# Substitutions in a nanobody against regulatory protein zeste

The target is regulatory protein zeste from the crab *Portunus trituberculatus*; the sequence shown may be one domain of it. Residues in both chains are numbered sequentially.

Target: MITEVLVELVKEHFDVLNDKSTKFYALNKKAQAWQEIAGKFCDSTGHLKTPLQLHKIWENIKASRLATLKRPAAVGPLE

Starting nanobody: QVQLQESGGGLVQPGGSLRLSCAASGTFSSSSRLGWYRQAPGKERELVASIIGSNTTYYAESVEGRFTISRDNVKNTLYLQMNSLKPEDTAMYYCRDMRRNSWGQGTQVTVSS

Structure prediction before any mutation:
Amino acid sequence: MITEVLVELVKEHFDVLNDKSTKFYALNKKAQAWQEIAGKFCDSTGHLKTPLQLHKIWENIKASRLATLKRPAAVGPLE
Amino acid sequence: QVQLQESGGGLVQPGGSLRLSCAASGTFSSSSRLGWYRQAPGKERELVASIIGSNTTYYAESVEGRFTISRDNVKNTLYLQMNSLKPEDTAMYYCRDMRRNSWGQGTQVTVSS
Repeated sequence: MITEVLVELVKEHFDVLNDKSTKFYALNKKAQAWQEIAGKFCDSTGHLKTPLQLHKIWENIKASRLATLKRPAAVGPLE
Repeated sequence: QVQLQESGGGLVQPGGSLRLSCAASGTFSSSSRLGWYRQAPGKERELVASIIGSNTTYYAESVEGRFTISRDNVKNTLYLQMNSLKPEDTAMYYCRDMRRNSWGQGTQVTVSS
């Protein structure tokens, strides 16, 4: 539930967060996006997380979902 | 700008159910973050449940499995279905539009024998 809240908030900022540019302006916009996500996350869950903590959680979610896509066609057991 | 009005509160016995409604005077945006909060006498206001977008939900531990938040964008209404009510659920319940930081005036829920 909390992870799905974060995923939804990241989707709202996808264009900024997926920008491949390493220019200062683009990196600054990414930092601002994580600050906004942190505020919205606290509002929506009552859990206080820093932008850095949320970014790390997001990276773990991406890694886990990539690992799930490599599973055989048989669906996971949590049905 | 957006005005919110809760309804559906009342007196109910333990184990009972109530459905709260929150009507908005305008249109909820598809990106709106909406929530239900409650405040019991002598306690701080706490988040009960939230919904982000169409169906991404969060529930406080104390209500998970018993309460269900939902929204109807056609009717511009936010709902809280409360089942298996306990005396500890007695509180004033408020809806909130988190994007606009708008609050309703509250509806009282009292769970007592």

Nothing here was measured in a laboratory: the structures are computed, and each effect was called from a structure prediction model's own score for the interface.

## Trial 1: I52->L and S54->G

Trial 1 combined two CDR2 substitutions, I52->L and S54->G, and the variant ranked better than the starting design. In the start, I52 packed against the target's V5, E8 and S44. L52 kept E8 and S44 but exchanged V5 for L9, another greasy residue. S54 had made no lasting contact, and G54 came only marginally close to E8. A leucine probably suits this largely nonpolar patch, though the two changes were not separated. Both were carried forward in the new incumbent.

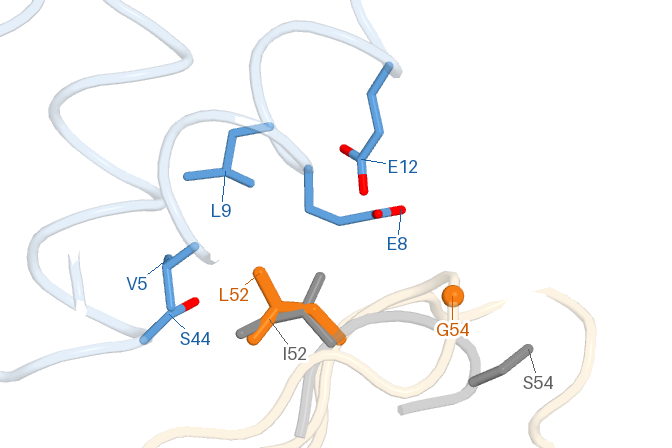
Close-up of I52->L and S54->G with target residues V5, E8, L9, E12 and S44; the old side chains are gray, the new ones orange and the target's residues blue. Here and below, any dashes link polar atoms that lie close in one sampled model; a bond that most other predictions lack is treated as absent in the text.

## Trial 2: T56->W and Y58->F

The next two substitutions, T56->W and Y58->F, also fell in CDR2, and together they ranked far worse than the incumbent. T56 had packed on the target's E4, V5 and E8. Y58 had packed on I2 and T45, while its side chain hydrogen-bonded to the backbone of T45 and to H47. The model could not place the variant with confidence, so its new contacts can't be read. Phenylalanine lacks tyrosine's hydroxyl and tryptophan is far bulkier than threonine; either could plausibly have hurt. The incumbent stayed.

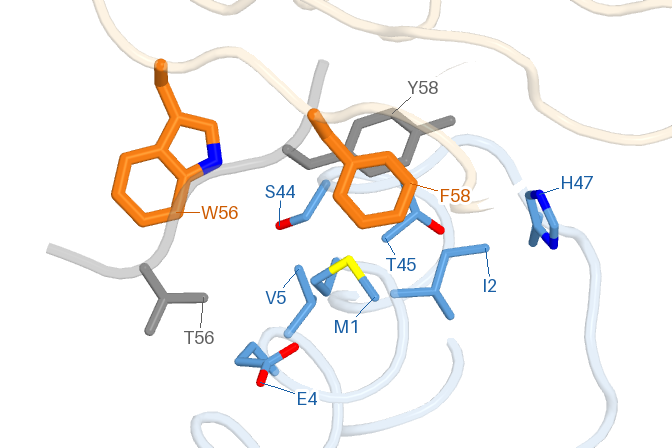
Close-up of T56->W and Y58->F, with target residues M1, I2, E4, V5, S44, T45 and H47.

## Trial 3: S29->A, T56->A and M98->I

Trial 3 spread its substitutions over three loops: S29->A in CDR1, T56->A in CDR2 and M98->I in CDR3. The trio outperformed the incumbent in silico, and all three changes were kept. A56 still packed on the target's E4 and E8, gave up V5, and gained a hydrogen bond from its own backbone to E8. The backbone of G53 formed one to E8 as well. I98 held on to D43 but not S44, and residue 29 touched nothing before or after. There were losses too, including a salt bridge from R33 to D43. A smaller side chain at 56 may have let the loop sit closer to the target, but the trial can't isolate that effect.

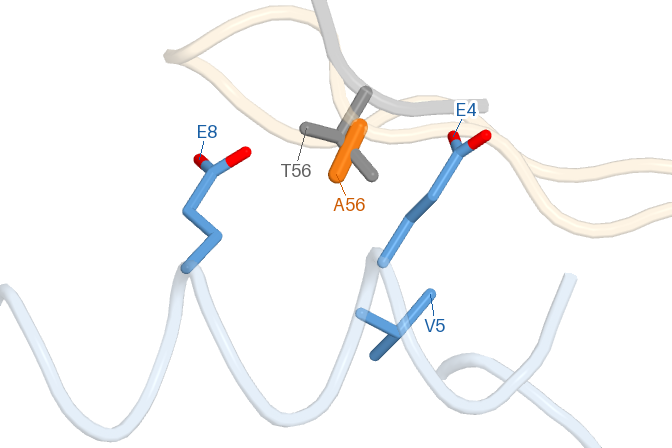
Close-up of T56->A, with target residues E4, V5 and E8.

## Trial 4: S30->I, L52->D and Y58->F

This trial joined S30->I in CDR1 to L52->D and Y58->F in CDR2. The variant ranked far worse, leaving the incumbent in place. L52 had been packing on the target's V5, E8 and L9, whereas S30 had no steady partner. Y58 had its packing on I2, T45 and H47 plus its two side-chain hydrogen bonds. No trustworthy pose emerged for the variant. Aspartate is a likely contributor, since it would put a negative charge beside the target's E8 and among its nonpolar residues.

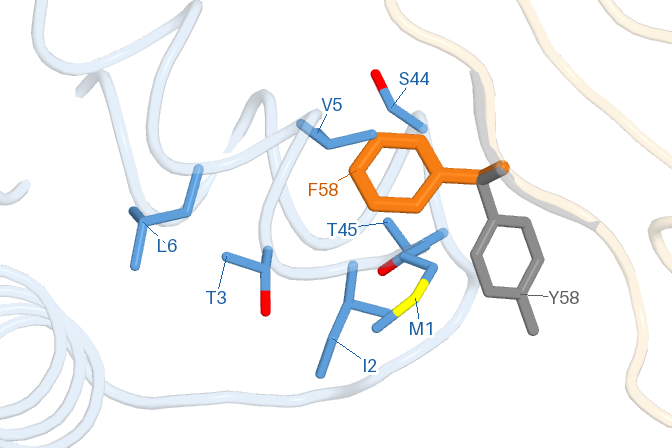
Close-up of Y58->F, the variant laid onto the earlier design's pose, with target residues M1, I2, T3, V5, L6, S44 and T45.

## Trial 5: G53->R and N101->G

Here G53->R in CDR2 was paired with N101->G in CDR3, and the pair ranked worse than the incumbent, though not drastically so. G53 had hydrogen-bonded through its backbone to the target's E8. R53 made no steady contact, and the neighboring A56 lost its own backbone hydrogen bond to E8. Residue 101 touched nothing in either version. The drop fits the loss of those two backbone bonds, which the arginine's opposite charge to E8 evidently did not replace. Neither substitution was retained.

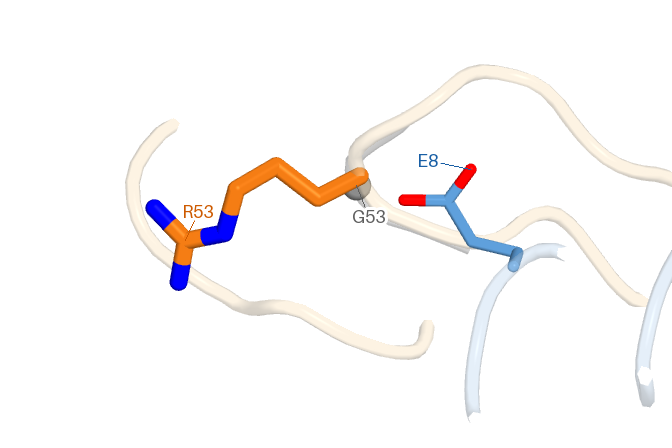
Close-up of G53->R, with target residue E8.

## Trial 6: R33->N and Y58->F

R33->N in CDR1 came together with Y58->F in CDR2, and the result underperformed the incumbent by a wide margin. R33 had packed on the target's K40 despite the two like charges. Y58 was in its usual place against I2, T45 and H47. With the variant's pose uncertain, the lost contacts can't be assigned to one residue. Asparagine is shorter than arginine and uncharged, so it probably covers less of K40, while F58 again lacks the hydroxyl. The incumbent was unchanged.

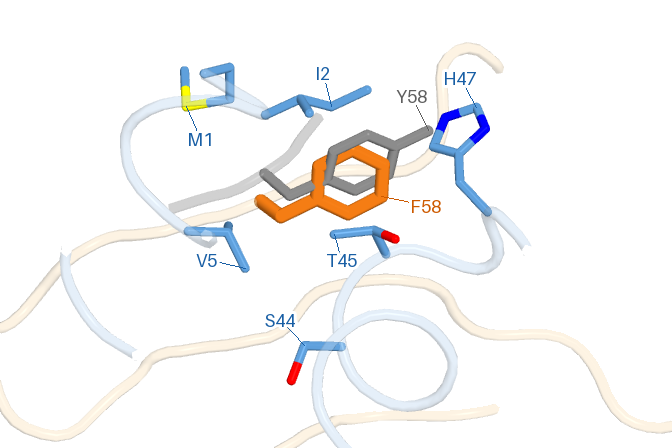
Close-up of Y58->F, with target residues M1, I2, V5, S44, T45 and H47.

## Trial 7: N55->Q and A56->M

Two neighbors in CDR2 changed, N55->Q and A56->M. This variant ranked far worse, so the incumbent carried on. N55 had only grazed the target's E8. A56 was the more engaged of the two, packing on E4 and E8 and hydrogen-bonding to E8 through its backbone. The model gave no reliable placement for the variant. The long methionine may not fit where alanine lay close to the target, but N55->Q can't be excluded as a cause.

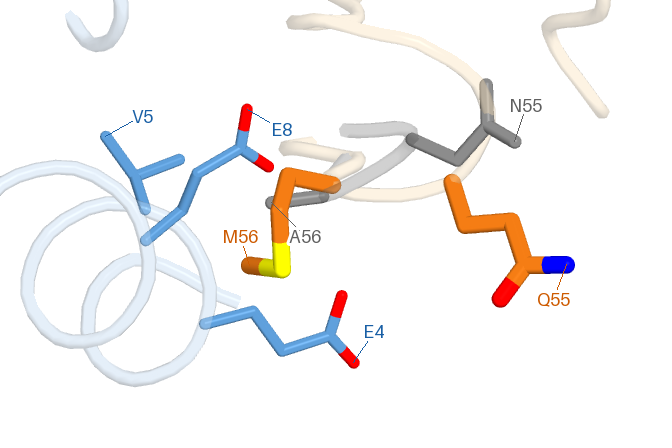
Close-up of N55->Q and A56->M, the variant laid onto the earlier design's pose, with target residues E4, V5 and E8.

## Trial 8: G53->S, A56->F and I98->H

Trial 8 introduced G53->S and A56->F in CDR2 and I98->H in CDR3. In silico it fell far below the incumbent, which was kept. G53 and A56 had both offered backbone hydrogen bonds to the target's E8, and I98 had packed on D43. None of these could be traced in the variant, whose pose was not confident. Phenylalanine's size at 56 is one reasonable suspect among three.

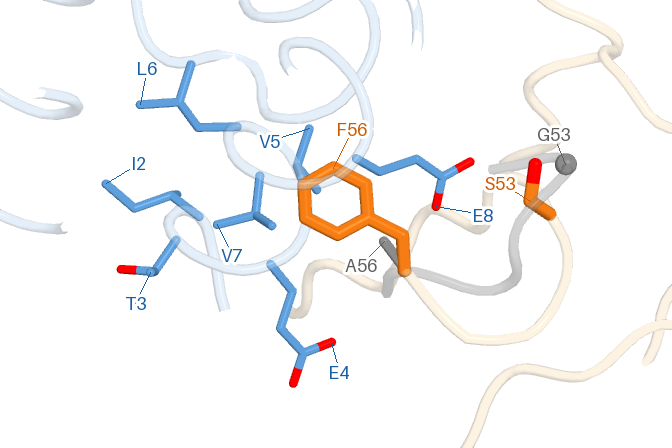
Close-up of G53->S and A56->F, the variant laid onto the earlier design's pose, with target residues I2, T3, E4, V5, L6, V7 and E8.

## Trial 9: A56->V and R96->L

The pair tested next was A56->V in CDR2 and R96->L in CDR3, and it too ranked far worse than the incumbent. A56 had its packing on the target's E4 and E8 and its backbone bond to E8; R96 had no lasting contact in this incumbent. The variant's interface could not be resolved. Valine is only modestly larger than alanine, so if position 56 was responsible, the space there must be tight. Neither change was adopted.

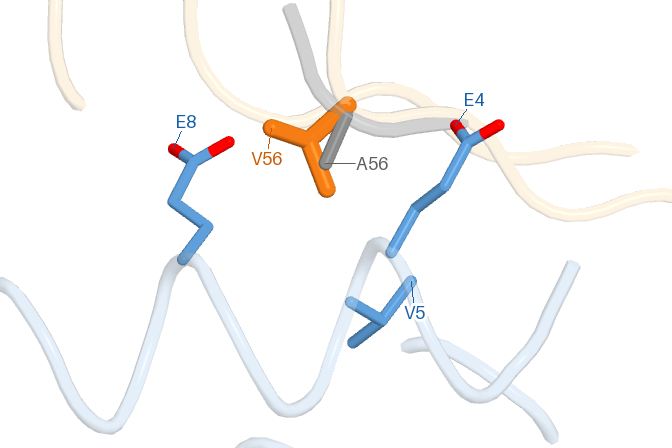
Close-up of A56->V, the variant laid onto the earlier design's pose, with target residues E4, V5 and E8.

## Trial 10: R33->L, L52->F and Y58->W

Three contact residues changed together: R33->L in CDR1, and L52->F and Y58->W in CDR2. The variant ranked far worse, and the incumbent stood. R33 had lain against the target's K40, L52 against V5, E8 and L9, and Y58 against I2, T45 and H47. No confident arrangement replaced them. Tryptophan keeps an aromatic ring at 58 but is larger and has no hydroxyl, which may be why it was a poor stand-in for tyrosine.

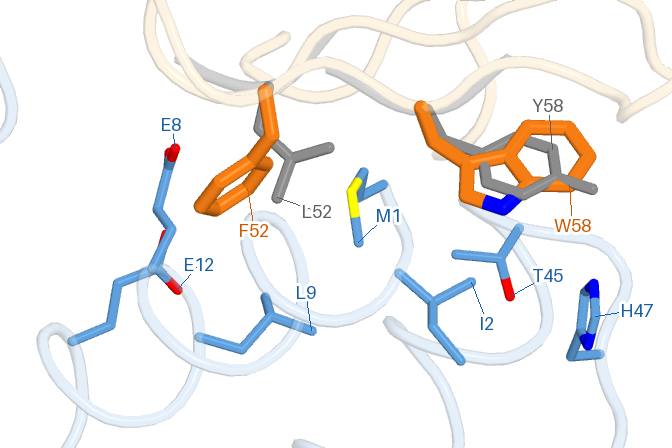
Close-up of L52->F and Y58->W, the variant laid onto the earlier design's pose, with target residues M1, I2, E8, L9, E12, T45 and H47.

## Trial 11: R33->K, L52->F, T57->Q and Y58->F

Trial 11 made four substitutions, R33->K in CDR1 and L52->F, T57->Q and Y58->F in CDR2, and underperformed the incumbent heavily. T57 had hydrogen-bonded backbone to backbone with the target's M1, and had bonded to E4 through both its backbone and its side chain. The other three had held their familiar contacts. The variant's pose was again unreliable. R33->K preserved the positive charge, so charge alone did not rescue the design. The incumbent remained.

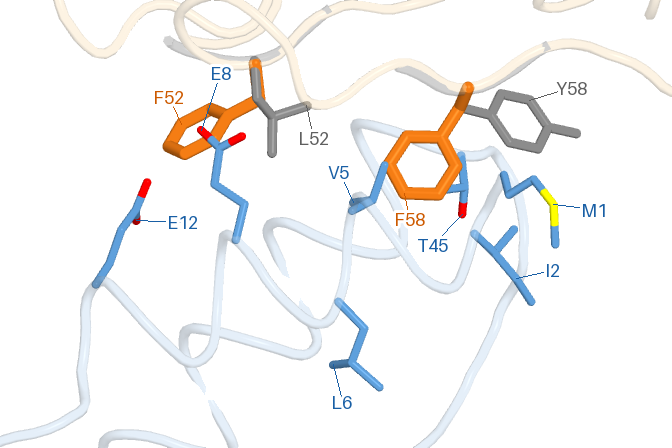
Close-up of L52->F and Y58->F, the variant laid onto the earlier design's pose, with target residues M1, I2, V5, L6, E8, E12 and T45.

## Trial 12: S30->L, L34->M, G53->R and R99->K

These four substitutions, S30->L and L34->M in CDR1, G53->R in CDR2 and R99->K in CDR3, outperformed the incumbent together, and all four were carried forward. Residues 30, 34 and 99 had no steady target contact before or after. G53 gave up its backbone hydrogen bond, and R53 only brushed E8. The clearest gain was at the unedited R33, which formed a salt bridge with the target's D43 and was no longer listed as crowding the like-charged K40. That shift may explain the improvement, but the contacts don't show which substitution caused it.

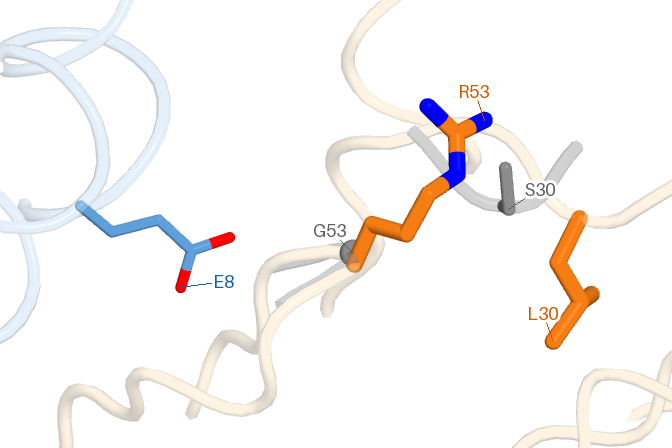
Close-up of S30->L and G53->R, with target residue E8.

## Trial 13: S50->G, L52->E, G54->R and I98->K

S50->G, L52->E and G54->R in CDR2 were combined with I98->K in CDR3, and the variant ranked far worse than the incumbent, which was kept. S50 had packed on the target's S44, with its side chain hydrogen-bonded to that residue's backbone. L52 had covered V5, E8 and L9, G54 had used its backbone to bond E8, and I98 had packed on D43. No dependable pose followed. Glutamate at 52 would bring a negative charge up to E8, a probable penalty among several.

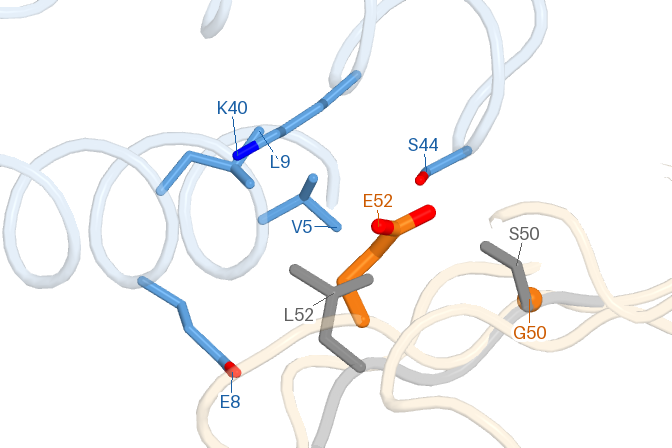
Close-up of S50->G and L52->E, the variant laid onto the earlier design's pose, with target residues V5, E8, L9, K40 and S44.

## Trial 14: S50->A and Y58->N

With S50->A and Y58->N, both in CDR2, the design ranked far below the incumbent. S50 and Y58 had each used a side chain to hydrogen-bond the target's backbone, at S44 and T45 respectively. Alanine cannot make such a bond, and asparagine, though polar, has no aromatic ring to pack on I2, T45 and H47. Those losses plausibly combined, but the uncertain pose leaves the split unknown. The incumbent held.

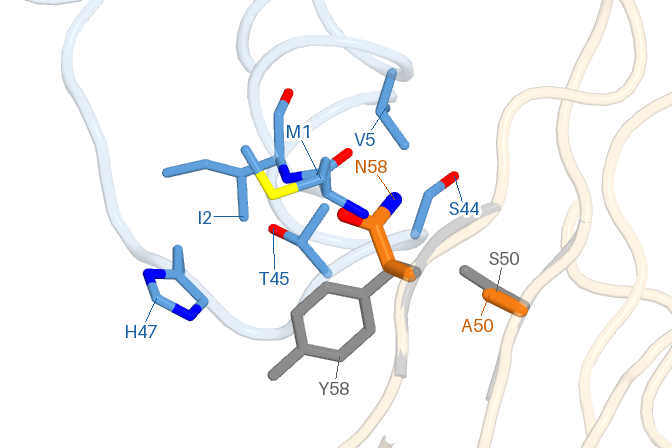
Close-up of S50->A and Y58->N, the variant laid onto the earlier design's pose, with target residues M1, I2, V5, S44, T45 and H47.

## Trial 15: G54->K and T57->N

G54->K and T57->N, again in CDR2, produced a variant that ranked far worse, and neither was kept. Both original residues had worked through their backbones: G54 bonded to the target's E8, and T57 to M1 and E4. The variant could not be placed with confidence. Lysine's charge is opposite to that of E8, yet this gave no visible benefit; its added bulk may have disturbed the backbone contact.

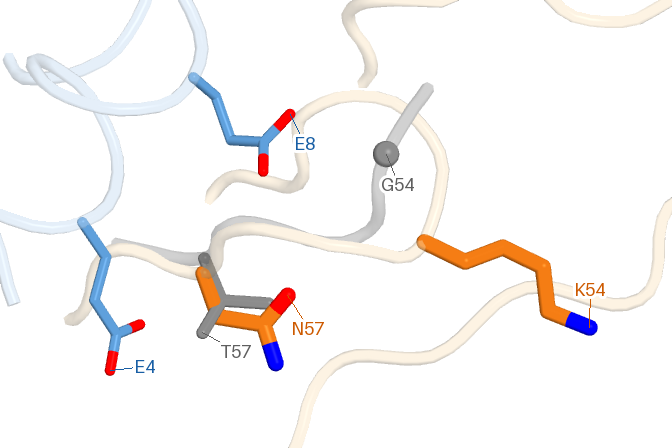
Close-up of G54->K and T57->N, with target residues E4 and E8.

## Trial 16: G54->N and Y58->L

Trial 16 set G54->N beside Y58->L in CDR2 and landed far below the incumbent in the ranking. G54 had its backbone bond to the target's E8; Y58 had its packing on I2, T45 and H47 and its bond to the T45 backbone. Leucine is greasy but has neither ring nor hydroxyl, a likely handicap, although G54->N may have contributed. The pose was too uncertain to say more, and the incumbent stayed.

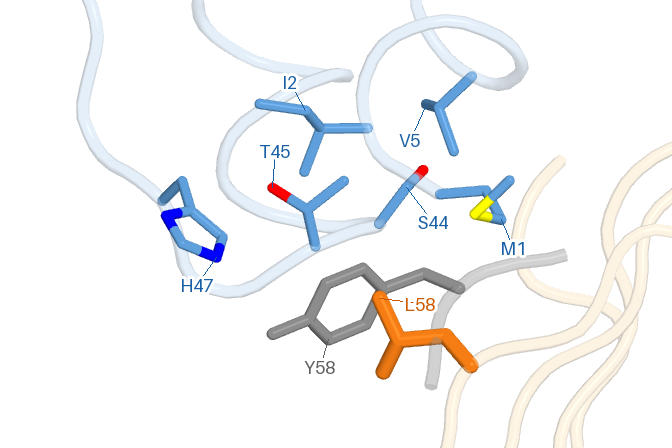
Close-up of Y58->L, with target residues M1, I2, V5, S44, T45 and H47.

## Trial 17: L52->V and A56->L

L52->V and A56->L exchanged one aliphatic side chain for another at two CDR2 positions. The variant ranked far worse, and here the model showed the binder in a different pose. V52 packed on the target's S44 instead of V5, E8 and L9, while L56 packed on M1 instead of E4 and E8. Shorter at 52 and larger at 56, the new pair probably no longer matched the original surface. The incumbent was retained.

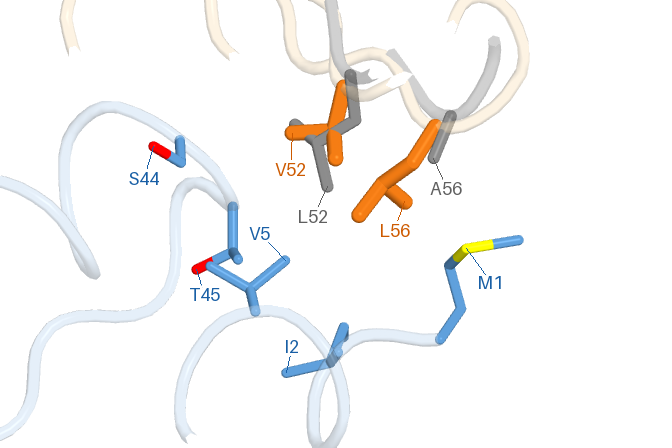
Close-up of L52->V and A56->L, the old binder laid onto the new pose, with target residues M1, I2, V5, S44 and T45.

## Trial 18: A56->V, T57->A and Y58->K

Three consecutive CDR2 residues changed, A56->V, T57->A and Y58->K, and the variant ranked far worse than the incumbent. This stretch had contacted the target's E4 and E8 through A56, M1 and E4 through T57, and I2, T45 and H47 through Y58. No confident pose replaced it. Lysine can form hydrogen bonds but lacks tyrosine's ring, one plausible cause among three.

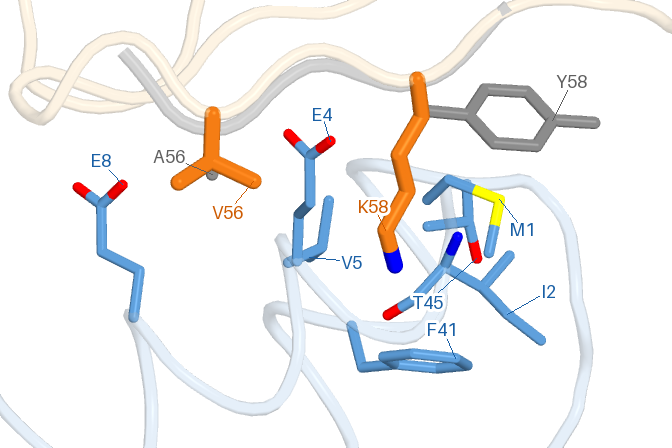
Close-up of A56->V and Y58->K, the variant laid onto the earlier design's pose, with target residues M1, I2, E4, V5, E8, F41 and T45.

## The final design

The overall best was the design from trial 12, which ranked far better than the start. Its predicted interface is only moderately confident.

Final nanobody: QVQLQESGGGLVQPGGSLRLSCAASGTFALSSRMGWYRQAPGKERELVASILRGNATYYAESVEGRFTISRDNVKNTLYLQMNSLKPEDTAMYYCRDIKRNSWGQGTQVTVSS

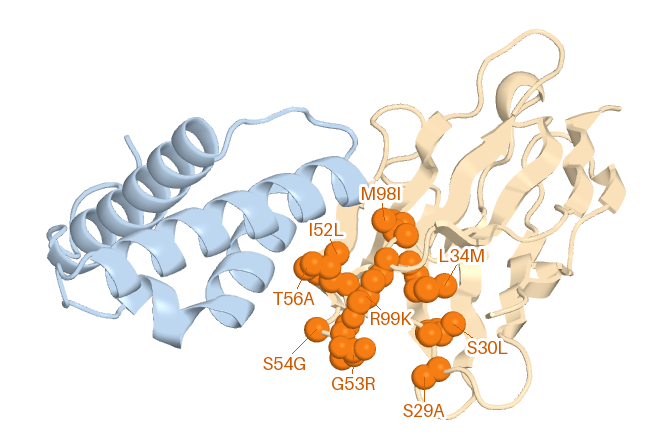
The whole final complex, target pale blue and binder pale orange, with the side chains that differ from the start as orange spheres.

## What this target wants from a binder

The predictions favor a binder that works mainly through CDR2. Position 58 seems to want tyrosine, whose ring packs on the target's I2, T45 and H47 while its hydroxyl reaches the T45 backbone. F, W, N, L and K all appeared in far worse designs, though never alone. Position 56 favors something small: alanine arrived with an improvement, whereas V, L, M, F and W all accompanied large losses.

At 52, leucine suits V5, E8 and L9; acidic D and E, bulky F and shorter V all coincided with failures. Serine at 50 and threonine at 57 are best left alone, since every replacement tried came with a steep drop. Glycine at 54 is also favored, with R, K and N all in far worse variants.

Outside CDR2, arginine at 33 can pair with D43, and N, L and K were no substitute in the combinations tried. Isoleucine at 98 packs on D43, and neither H nor K appeared in a better design. Position 53 remains open: arginine was in one worse variant and one better one. What to avoid, then, is bulk at 56, negative charge at 52, and the assumption that a positive charge near E8 will pay for a disturbed backbone. Because nearly every lesson comes from combined substitutions, single changes would be the natural next test.